# Mutational Analysis of a Minibinder for a YCII-Related Domain

The target is a YCII-related domain-containing protein from Sordariomycetes: MATAPRSYEFVLVIPDKPGPEVRAKRLEVRPYHFSDMNPSLKDGWLKMGGGLLNEIPEDDNDANTYDFAGSIMVLVAESKEDAINKIKDDIYVRAGVWDLEKAQVYPFKKGFRFP

The starting design is a helical minibinder of 94 residues: GLPTLKQLAKLLYDLVQDYLPTNELDDMSASDQFGLLLVYAEKNGVKGAREFKKSLSPEQIKEMAELTKEGVKLGKVMDKEEFVAEMEKLAKKF

Modelled complex:
Amino acid sequence: MATAPRSYEFVLVIPDKPGPEVRAKRLEVRPYHFSDMNPSLKDGWLKMGGGLLNEIPEDDNDANTYDFAGSIMVLVAESKEDAINKIKDDIYVRAGVWDLEKAQVYPFKKGFRFP
Amino acid sequence: GLPTLKQLAKLLYDLVQDYLPTNELDDMSASDQFGLLLVYAEKNGVKGAREFKKSLSPEQIKEMAELTKEGVKLGKVMDKEEFVAEMEKLAKKF
């Protein structure tokens, strides 16, 4: 049964593929990933993004010390399929970092945000 | 050639302005801020931006990251000429 599309926020939890080579690739392309997220390209769909870590890093100022598990993305989309489509061409996908097949995608109702 | 510190300071100022409404640079690690600056320089046609990091020792990379992090803070509150002068002054301390 088809319904009219509507915009909604989605949270995506995207694990990295396993292995030290994937972690090395993530670190290699990470500056380009950040560059692609430059807010001067503002179309309004990306609300938040960040790395998920297995442990609190010893040196929070050096991403080379981070033990990445994957990424979290909060974005505006019309469906779960649309949410995946918005990120499927990300450099982390093209470089083989993100395991999109294992991504968890949920519509996200914002509750509260404290300073 | 390799980029000069003055060139990088000017680019850092512009990068900070692009992020100013969202303040997202503050949340990045210093190493991520420096990496992003170099990609920004590359995308803005600055020759040698990719090679610049390879020319640095690990200690110099940390120093550049620390300088970049300070510049992210200052770029929010200065005009471009004031910023570039201040960044060159701070670079002498490293």
């Amino acid at each position: 049964m088809a319904t009219a599309p509507r915009s909604y926020e989605f949270v995506l939890v995207i694990p990295d593929k396993p292995g030290p080579e994937v972690r090395a690739k993530r670190l290699e392309v990470r500056p380009y990933h950040f560059s692609d997220m430059n807010p001067s390209l503002k179309d309004g769909w990306l609300k938040m993004g960040g790395g998920l870590l297995n442990e609190i890093p010893e040196d929070d100022n050096d991403a080379n010390t981070y033990d990445f598990a994957g990424s979290i993305m909060v974005l505006v989309a019309e469906s779960k399929e649309d949410a995946i489509n918005k990120i499927k061409d990300d450099i982390y996908v093209r470089a083989g970092v993100w395991d999109l097949e294992k991504a968890q995608v949920y519509p996200f109702k914002k509750g509260f945000r404290f300073p | 050639g390799l980029p000069t510190l003055k060139q990088l300071a000017k680019l850092l100022y512009d990068l900070v302005q692009d992020y100013l409404p969202t303040n997202e640079l503050d949340d990045m690690s210093a190493s991520d801020q420096f990496g992003l600056l170099l990609v920004y320089a590359e995308k803005n046609g600055v020759k040698g931006a990719r090679e610049f990091k390879k020319s640095l020792s690990p200690e110099q990379i940390k120093e550049m990251a620390e300088l970049t992090k300070e510049g992210v803070k200052l770029g929010k509150v200065m005009d471009k000429e004031e910023f570039v002068a201040e960044m060159e002054k701070l670079a002498k301390k490293f």

The site has two parts. A helical stretch of the target, from Arg30 to Lys42, presents the rings of Pro31, Tyr32 and Phe34 among polar side chains. A second, mostly loop segment runs from Asp60 to Tyr66 and includes Asn61. The binder meets both parts mainly through helix 2 and the loop before it.

All structures and binding outcomes here come from computational predictions of the interface, not from measurement.

## 1. Asp32→Trp and Tyr40→Asn

Both mutations lie in binder helix 2. Asp32 forms a salt bridge with target Arg30 and rests against target Phe34, while binder Tyr40 makes no consistent contact.

The pair is predicted to be highly unfavorable for binding. The variant cannot be placed reliably on the target. Losing the charge partner for target Arg30 is a plausible cause, but this variant does not separate the mutations.

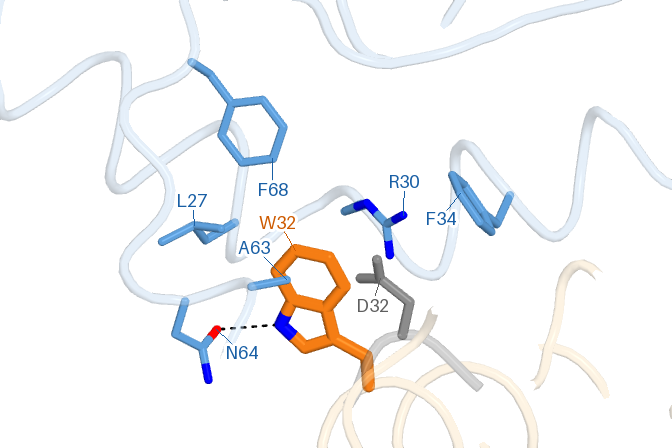
Binder Asp32→Trp is shown near target Arg30, Phe34 and Ala63, with the old side chain gray, the new one orange and target residues blue. Dashes in these pictures mark polar contacts in a single prediction; the discussion ignores those that don't recur across predictions.

## 2. Glu24→Ala and Ser29→Arg

In the binder loop before helix 2, Glu24 grazes target Pro39 and Ser29 lies against target Asn61.

Predicted affinity falls relative to the starting design. Arg29 reaches target Asn61, Ala63 and Tyr66, but brings its positive charge close to target Arg30. Binder Ala30 and Ser31 also lose their backbone hydrogen bonds to target Asn61. Repulsion may displace this segment, although Ala24 could contribute to the decline.

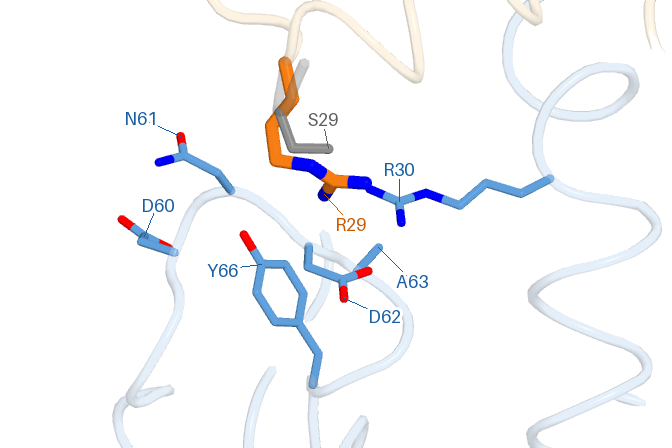
Binder Ser29→Arg is shown with target Arg30, Asn61, Ala63 and Tyr66.

## 3. Asp32→Tyr

Binder Asp32, which contacts target Arg30 and Phe34, now changes alone.

The variant is predicted to underperform the starting design by a wide margin. No dependable binding arrangement emerges. Tyrosine could in principle pack against phenylalanine, but it is bulky and uncharged, so the result suggests that a compact carboxylate better suits the space beside target Arg30.

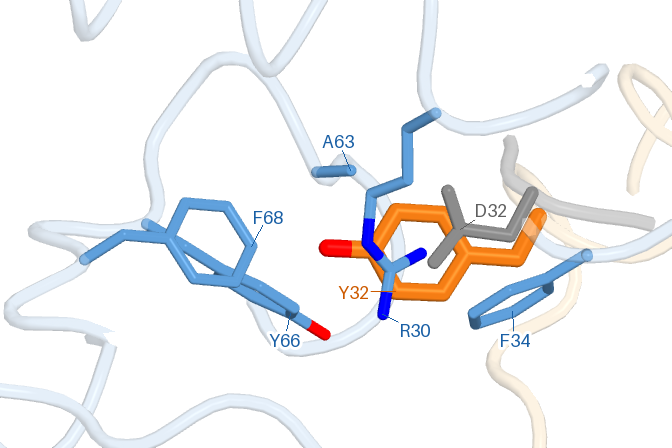
Binder Asp32→Tyr is shown with target Arg30, Phe34 and Tyr66.

## 4. Asp18→Ser and Ser29→Arg

Asp18, in binder helix 1, lightly contacts target Asn38, and binder Ser29 sits against target Asn61.

Together, the mutations are computed to be strongly unfavorable for binding. The binder finds no well-defined position. Both variants containing Arg29 therefore fare poorly, consistent with repulsion from target Arg30. The larger loss here may reflect a role for Asp18, but neither mutation is tested alone.

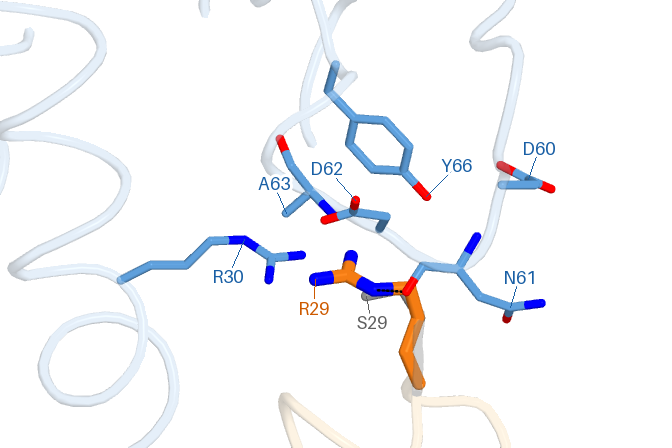
Binder Ser29→Arg appears beside target Arg30 and the segment around Asn61.

## 5. Tyr19→Pro

Tyr19, in binder helix 1, lies against target Asn38 and Pro39.

Modelled affinity stays about level, and the starting design is retained. Pro19 makes no persistent contact with the target. Because proline removes the aromatic ring and also tends to disturb helices, its tolerance suggests that the tyrosine contacts contribute little here.

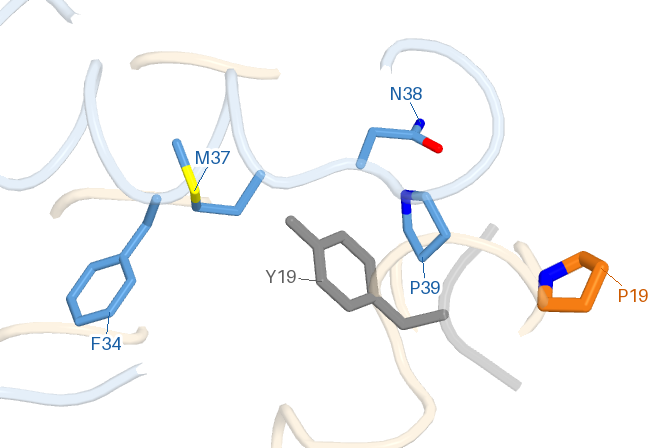
Binder Tyr19→Pro is shown with target Phe34, Met37, Asn38 and Pro39.

## 6. Glu24→Gln

Binder Glu24 makes only glancing contact with target Pro39. Glutamine keeps its size but replaces the carboxylate with a neutral amide.

The binder with Glu24→Gln is predicted to outbind the starting design and becomes the best design so far. Gln24 still only brushes target Pro39, so the contacts do not explain the gain. Removing a charge or adding a hydrogen-bond donor may help. Gln24 is carried forward.

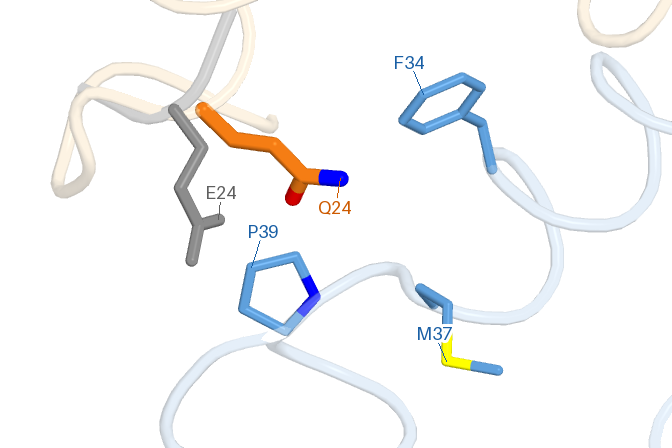
Binder Glu24→Gln is shown with target Phe34, Met37 and Pro39.

## 7. Ser31→Pro

Near the start of binder helix 2, Ser31 hydrogen-bonds backbone to backbone with target Asn61 and also bonds to the backbone of target Ala63.

Ser31→Pro is predicted to be very unfavorable for binding. The proline scarcely meets target Asn61, and binder Ser29, Ala30 and Lys69 lose interactions with that residue. Proline has neither a backbone NH nor a hydroxyl, so it probably removes an anchor that positions its neighbors.

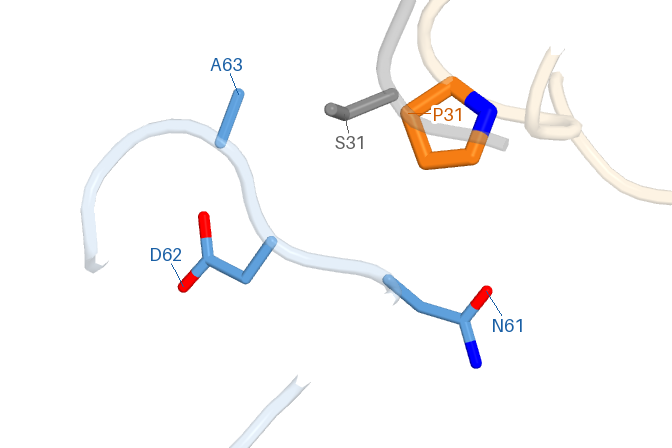
Binder Ser31→Pro is shown with target Asn61, Asp62 and Ala63.

## 8. Val39→Ile

Val39, in binder helix 2, nestles against target Pro31 and Tyr32. Isoleucine is one carbon larger.

Predicted affinity falls sharply relative to the best design so far. Ile39 keeps the same partners, but binder Glu42 loses its hydrogen bond and packing with target Tyr32. New interactions from binder Asp18 to target Asn38 and Lys42 do not compensate. The fit may be too close to admit extra bulk without shifting the helix.

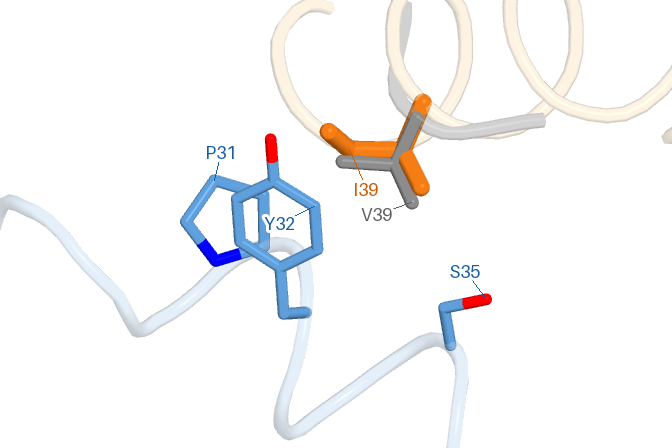
Binder Val39→Ile is shown with target Pro31, Tyr32 and Ser35.

## 9. Asp32→Tyr and Glu42→Leu

These mutations replace acidic residues in binder helix 2. Asp32 pairs with target Arg30, while Glu42 touches and hydrogen-bonds to target Tyr32.

The variant is expected to underperform the best design so far severely. Its placement on the target is uncertain. Leucine cannot supply the side-chain hydrogen bond, but Asp32→Tyr alone has a similar effect in variant 3, so the cost of Leu42 is unknown.

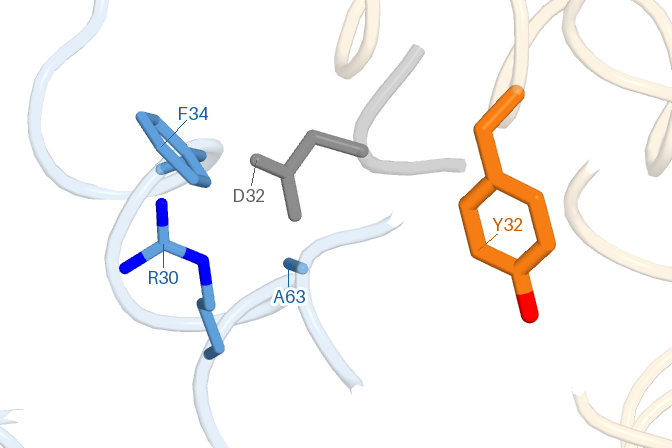
Binder Asp32→Tyr, with the variant laid onto the earlier design's pose, is shown with target Arg30, Phe34 and Ala63.

## 10. Met28→Gly

Met28 extends from the binder loop onto the ring of target Phe34.

Met28→Gly is computed to be highly unfavorable for binding. Glycine hardly reaches the ring. The likely cost is lost hydrophobic packing, perhaps compounded by greater flexibility in the loop that leads into helix 2.

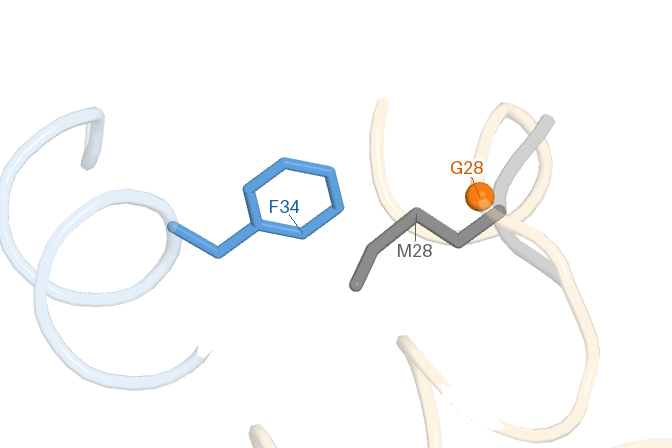
Binder Met28→Gly is shown with target Phe34.

## 11. Gly35→Asn and Glu66→Met

Gly35, in binder helix 2, makes marginal contact with target Pro31. Glu66, in binder helix 4, just reaches target Asn61.

Predicted affinity rises, and both mutations join Gln24 in the best design so far. Asn35 now rests on target Pro31, and Met66 on target Asn61. Binder Asp18 gains a salt bridge and a backbone hydrogen bond with target Lys42, and binder Thr22 bonds to target Asn38. Some packing is lost, between binder Leu36 and target Phe34 and between binder Glu42 and target Tyr32.

The new side chains plausibly fill loosely packed parts of the interface, and removing Glu66 may ease repulsion near target Asp60 and Asp62. Neither mutation can be credited separately.

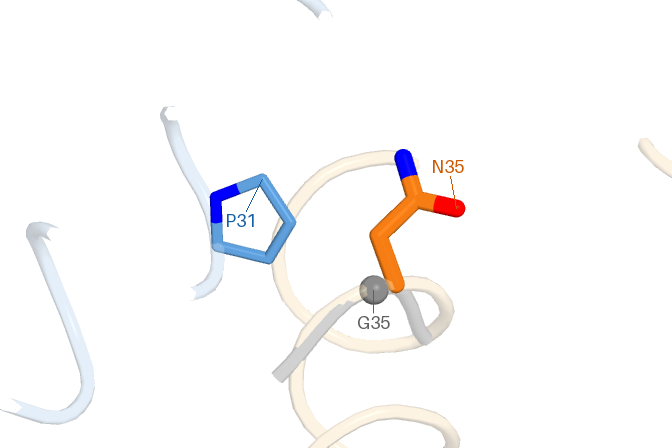
Binder Gly35→Asn is shown with target Pro31.

## 12. Phe52→Tyr

Phe52, in binder helix 3, has no regular contact with the target. Tyrosine adds a hydroxyl to its ring.

This binder is predicted to underperform the best design so far. Tyr52 also stays off the interface, yet contacts change elsewhere. The packing lost in variant 11 returns, but binder Thr22 no longer rests on target Lys42. Binder Gln24 loses a hydrogen bond to the backbone of target Phe34, which it makes in the best design so far. The hydroxyl may act indirectly by disturbing the binder's internal packing.

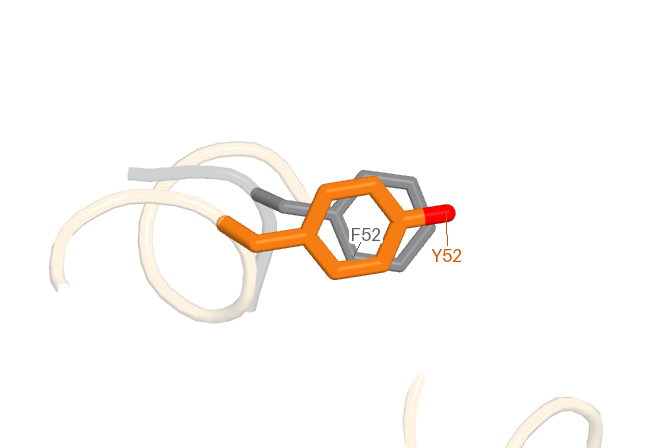
Binder Phe52→Tyr is shown, with no target residue close enough to draw.

## 13. Tyr19→Phe and Tyr40→Asn

Binder Tyr19 leans on target Asn38, whereas binder Tyr40 has no stable partner on the target.

The combination is modelled as strongly unfavorable for binding. Phe19 preserves the contact, and binder Leu36 regains target Phe34, but binder Thr22 and Gln24 lose their hydrogen bonds to target Asn38 and Phe34, respectively. Since position 19 tolerates even proline in the starting design, suspicion falls on Asn40.

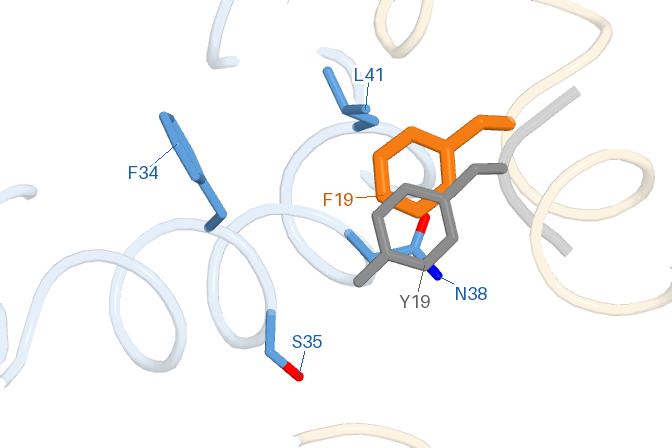
Binder Tyr19→Phe is shown with target Phe34, Ser35, Asn38 and Leu41.

## 14. Tyr40→Asn

This variant isolates the mutation at binder Tyr40, which belongs to the main contact helix but does not itself engage the target steadily.

Predicted affinity falls steeply. Asn40 likewise makes no lasting contact, and a new hydrogen bond from binder Asp18 to target Asn38 does not explain the loss. The tyrosine may support helix 2 within the fold, a task poorly suited to the smaller, less helix-favoring asparagine. This mutation could account for variant 13 and may contribute to variant 1.

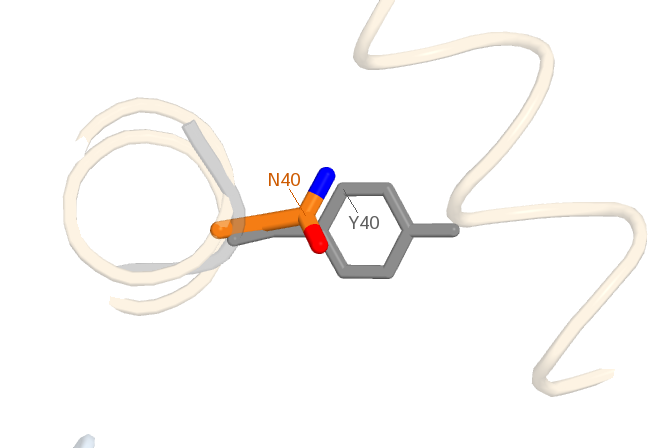
Binder Tyr40→Asn is shown, with no target residue near enough to appear.

## 15. Leu36→Asn and Glu42→Tyr

Along binder helix 2, Leu36 lies against target Ser35 and Glu42 hydrogen-bonds to target Tyr32.

The variant is predicted to fall far short of the best design so far. It yields no reliable bound structure. Asparagine gives up nonpolar surface, and tyrosine puts a bulky ring in place of a carboxylate. Either change, or both, could unseat the helix.

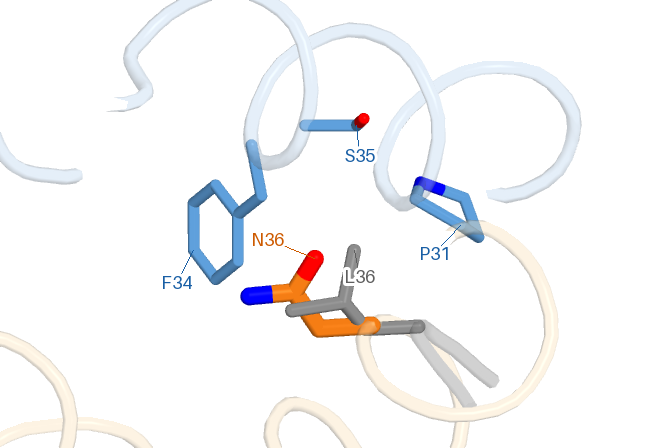
Binder Leu36→Asn is shown with target Pro31, Phe34 and Ser35.

## 16. Gln24→Trp and Met66→His

Binder Gln24 bonds to the backbone of target Phe34 and touches target Leu41. Binder Met66 rests against target Asn61.

The pair is predicted to be very unfavorable for binding. Trp24 contacts target Phe34 and Met37, while His66 has no settled partner. Binder Asp18 and Thr22 lose hydrogen bonds to target Lys42 and Asn38, respectively. The large indole may displace helix 1, but the lost methionine contact could matter as much.

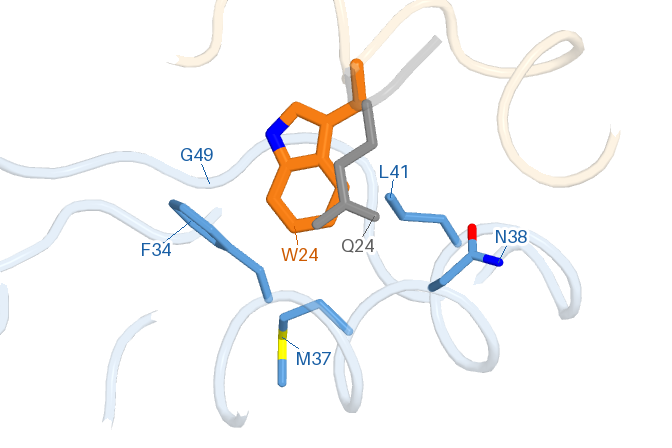
Binder Gln24→Trp is shown with target Phe34, Met37, Asn38 and Leu41.

## 17. Leu20→Ala

Leu20, in binder helix 1, makes no sustained contact with the target.

Computed affinity stays roughly level, and the mutation is not kept. Ala20 also remains off the interface. Alanine favors helices, and the larger side chain appears unnecessary for presenting the binding surface.

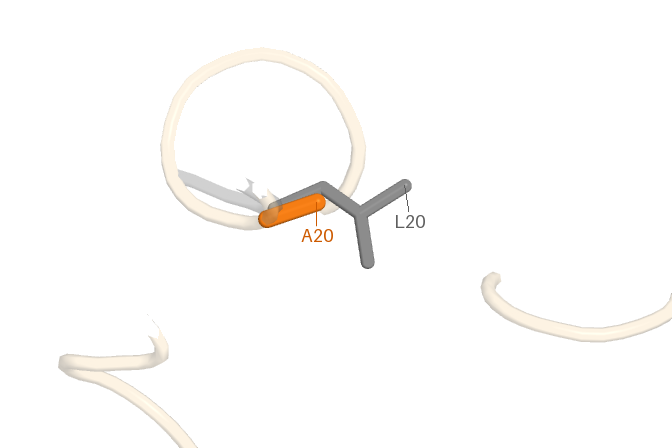
Binder Leu20→Ala is shown, with no target residue within drawing range.

## The final design

The best design overall is variant 11, which carries Glu24→Gln, Gly35→Asn and Glu66→Met. Its interface is modelled with confidence, and its predicted binding is far better than that of the starting design.

Its sequence is: GLPTLKQLAKLLYDLVQDYLPTNQLDDMSASDQFNLLLVYAEKNGVKGAREFKKSLSPEQIKEMAMLTKEGVKLGKVMDKEEFVAEMEKLAKKF

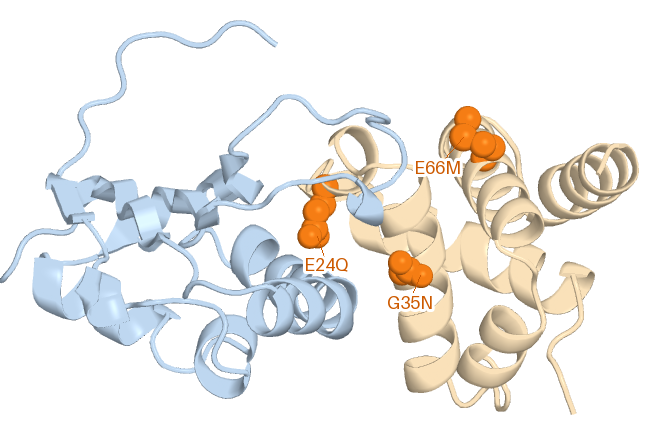
The final complex is shown with the target pale blue, the binder pale orange and the side chains that differ from the start as orange spheres.

## What the target wants from a binder

The predictions favor a close fit along binder helix 2: an acidic Asp32 beside target Arg30, a small, hydrogen-bonding Ser31 at target Asn61 and Ala63, and a compact, nonpolar Val39 against target Pro31 and Tyr32. Keeping nonpolar Leu36 and acidic Glu42 on the binder also appears useful, although they are changed only in double mutants.

Around this core, the models favor hydrophobic Met28 on target Phe34 and a neutral amide at binder position 24. Binder Asn35 and Met66 are favored as a pair, covering target Pro31 and Asn61, while polar Asp18 and Thr22 extend the interface to target Asn38 and Lys42. Binder positions 19 and 20 appear more tolerant.

The predictions disfavor binders with an aromatic residue at 32, proline at 31, glycine at 28, isoleucine at 39 and, less certainly, arginine at 29. They also favor retaining binder Tyr40 and Phe52, which may support the interface from within the fold.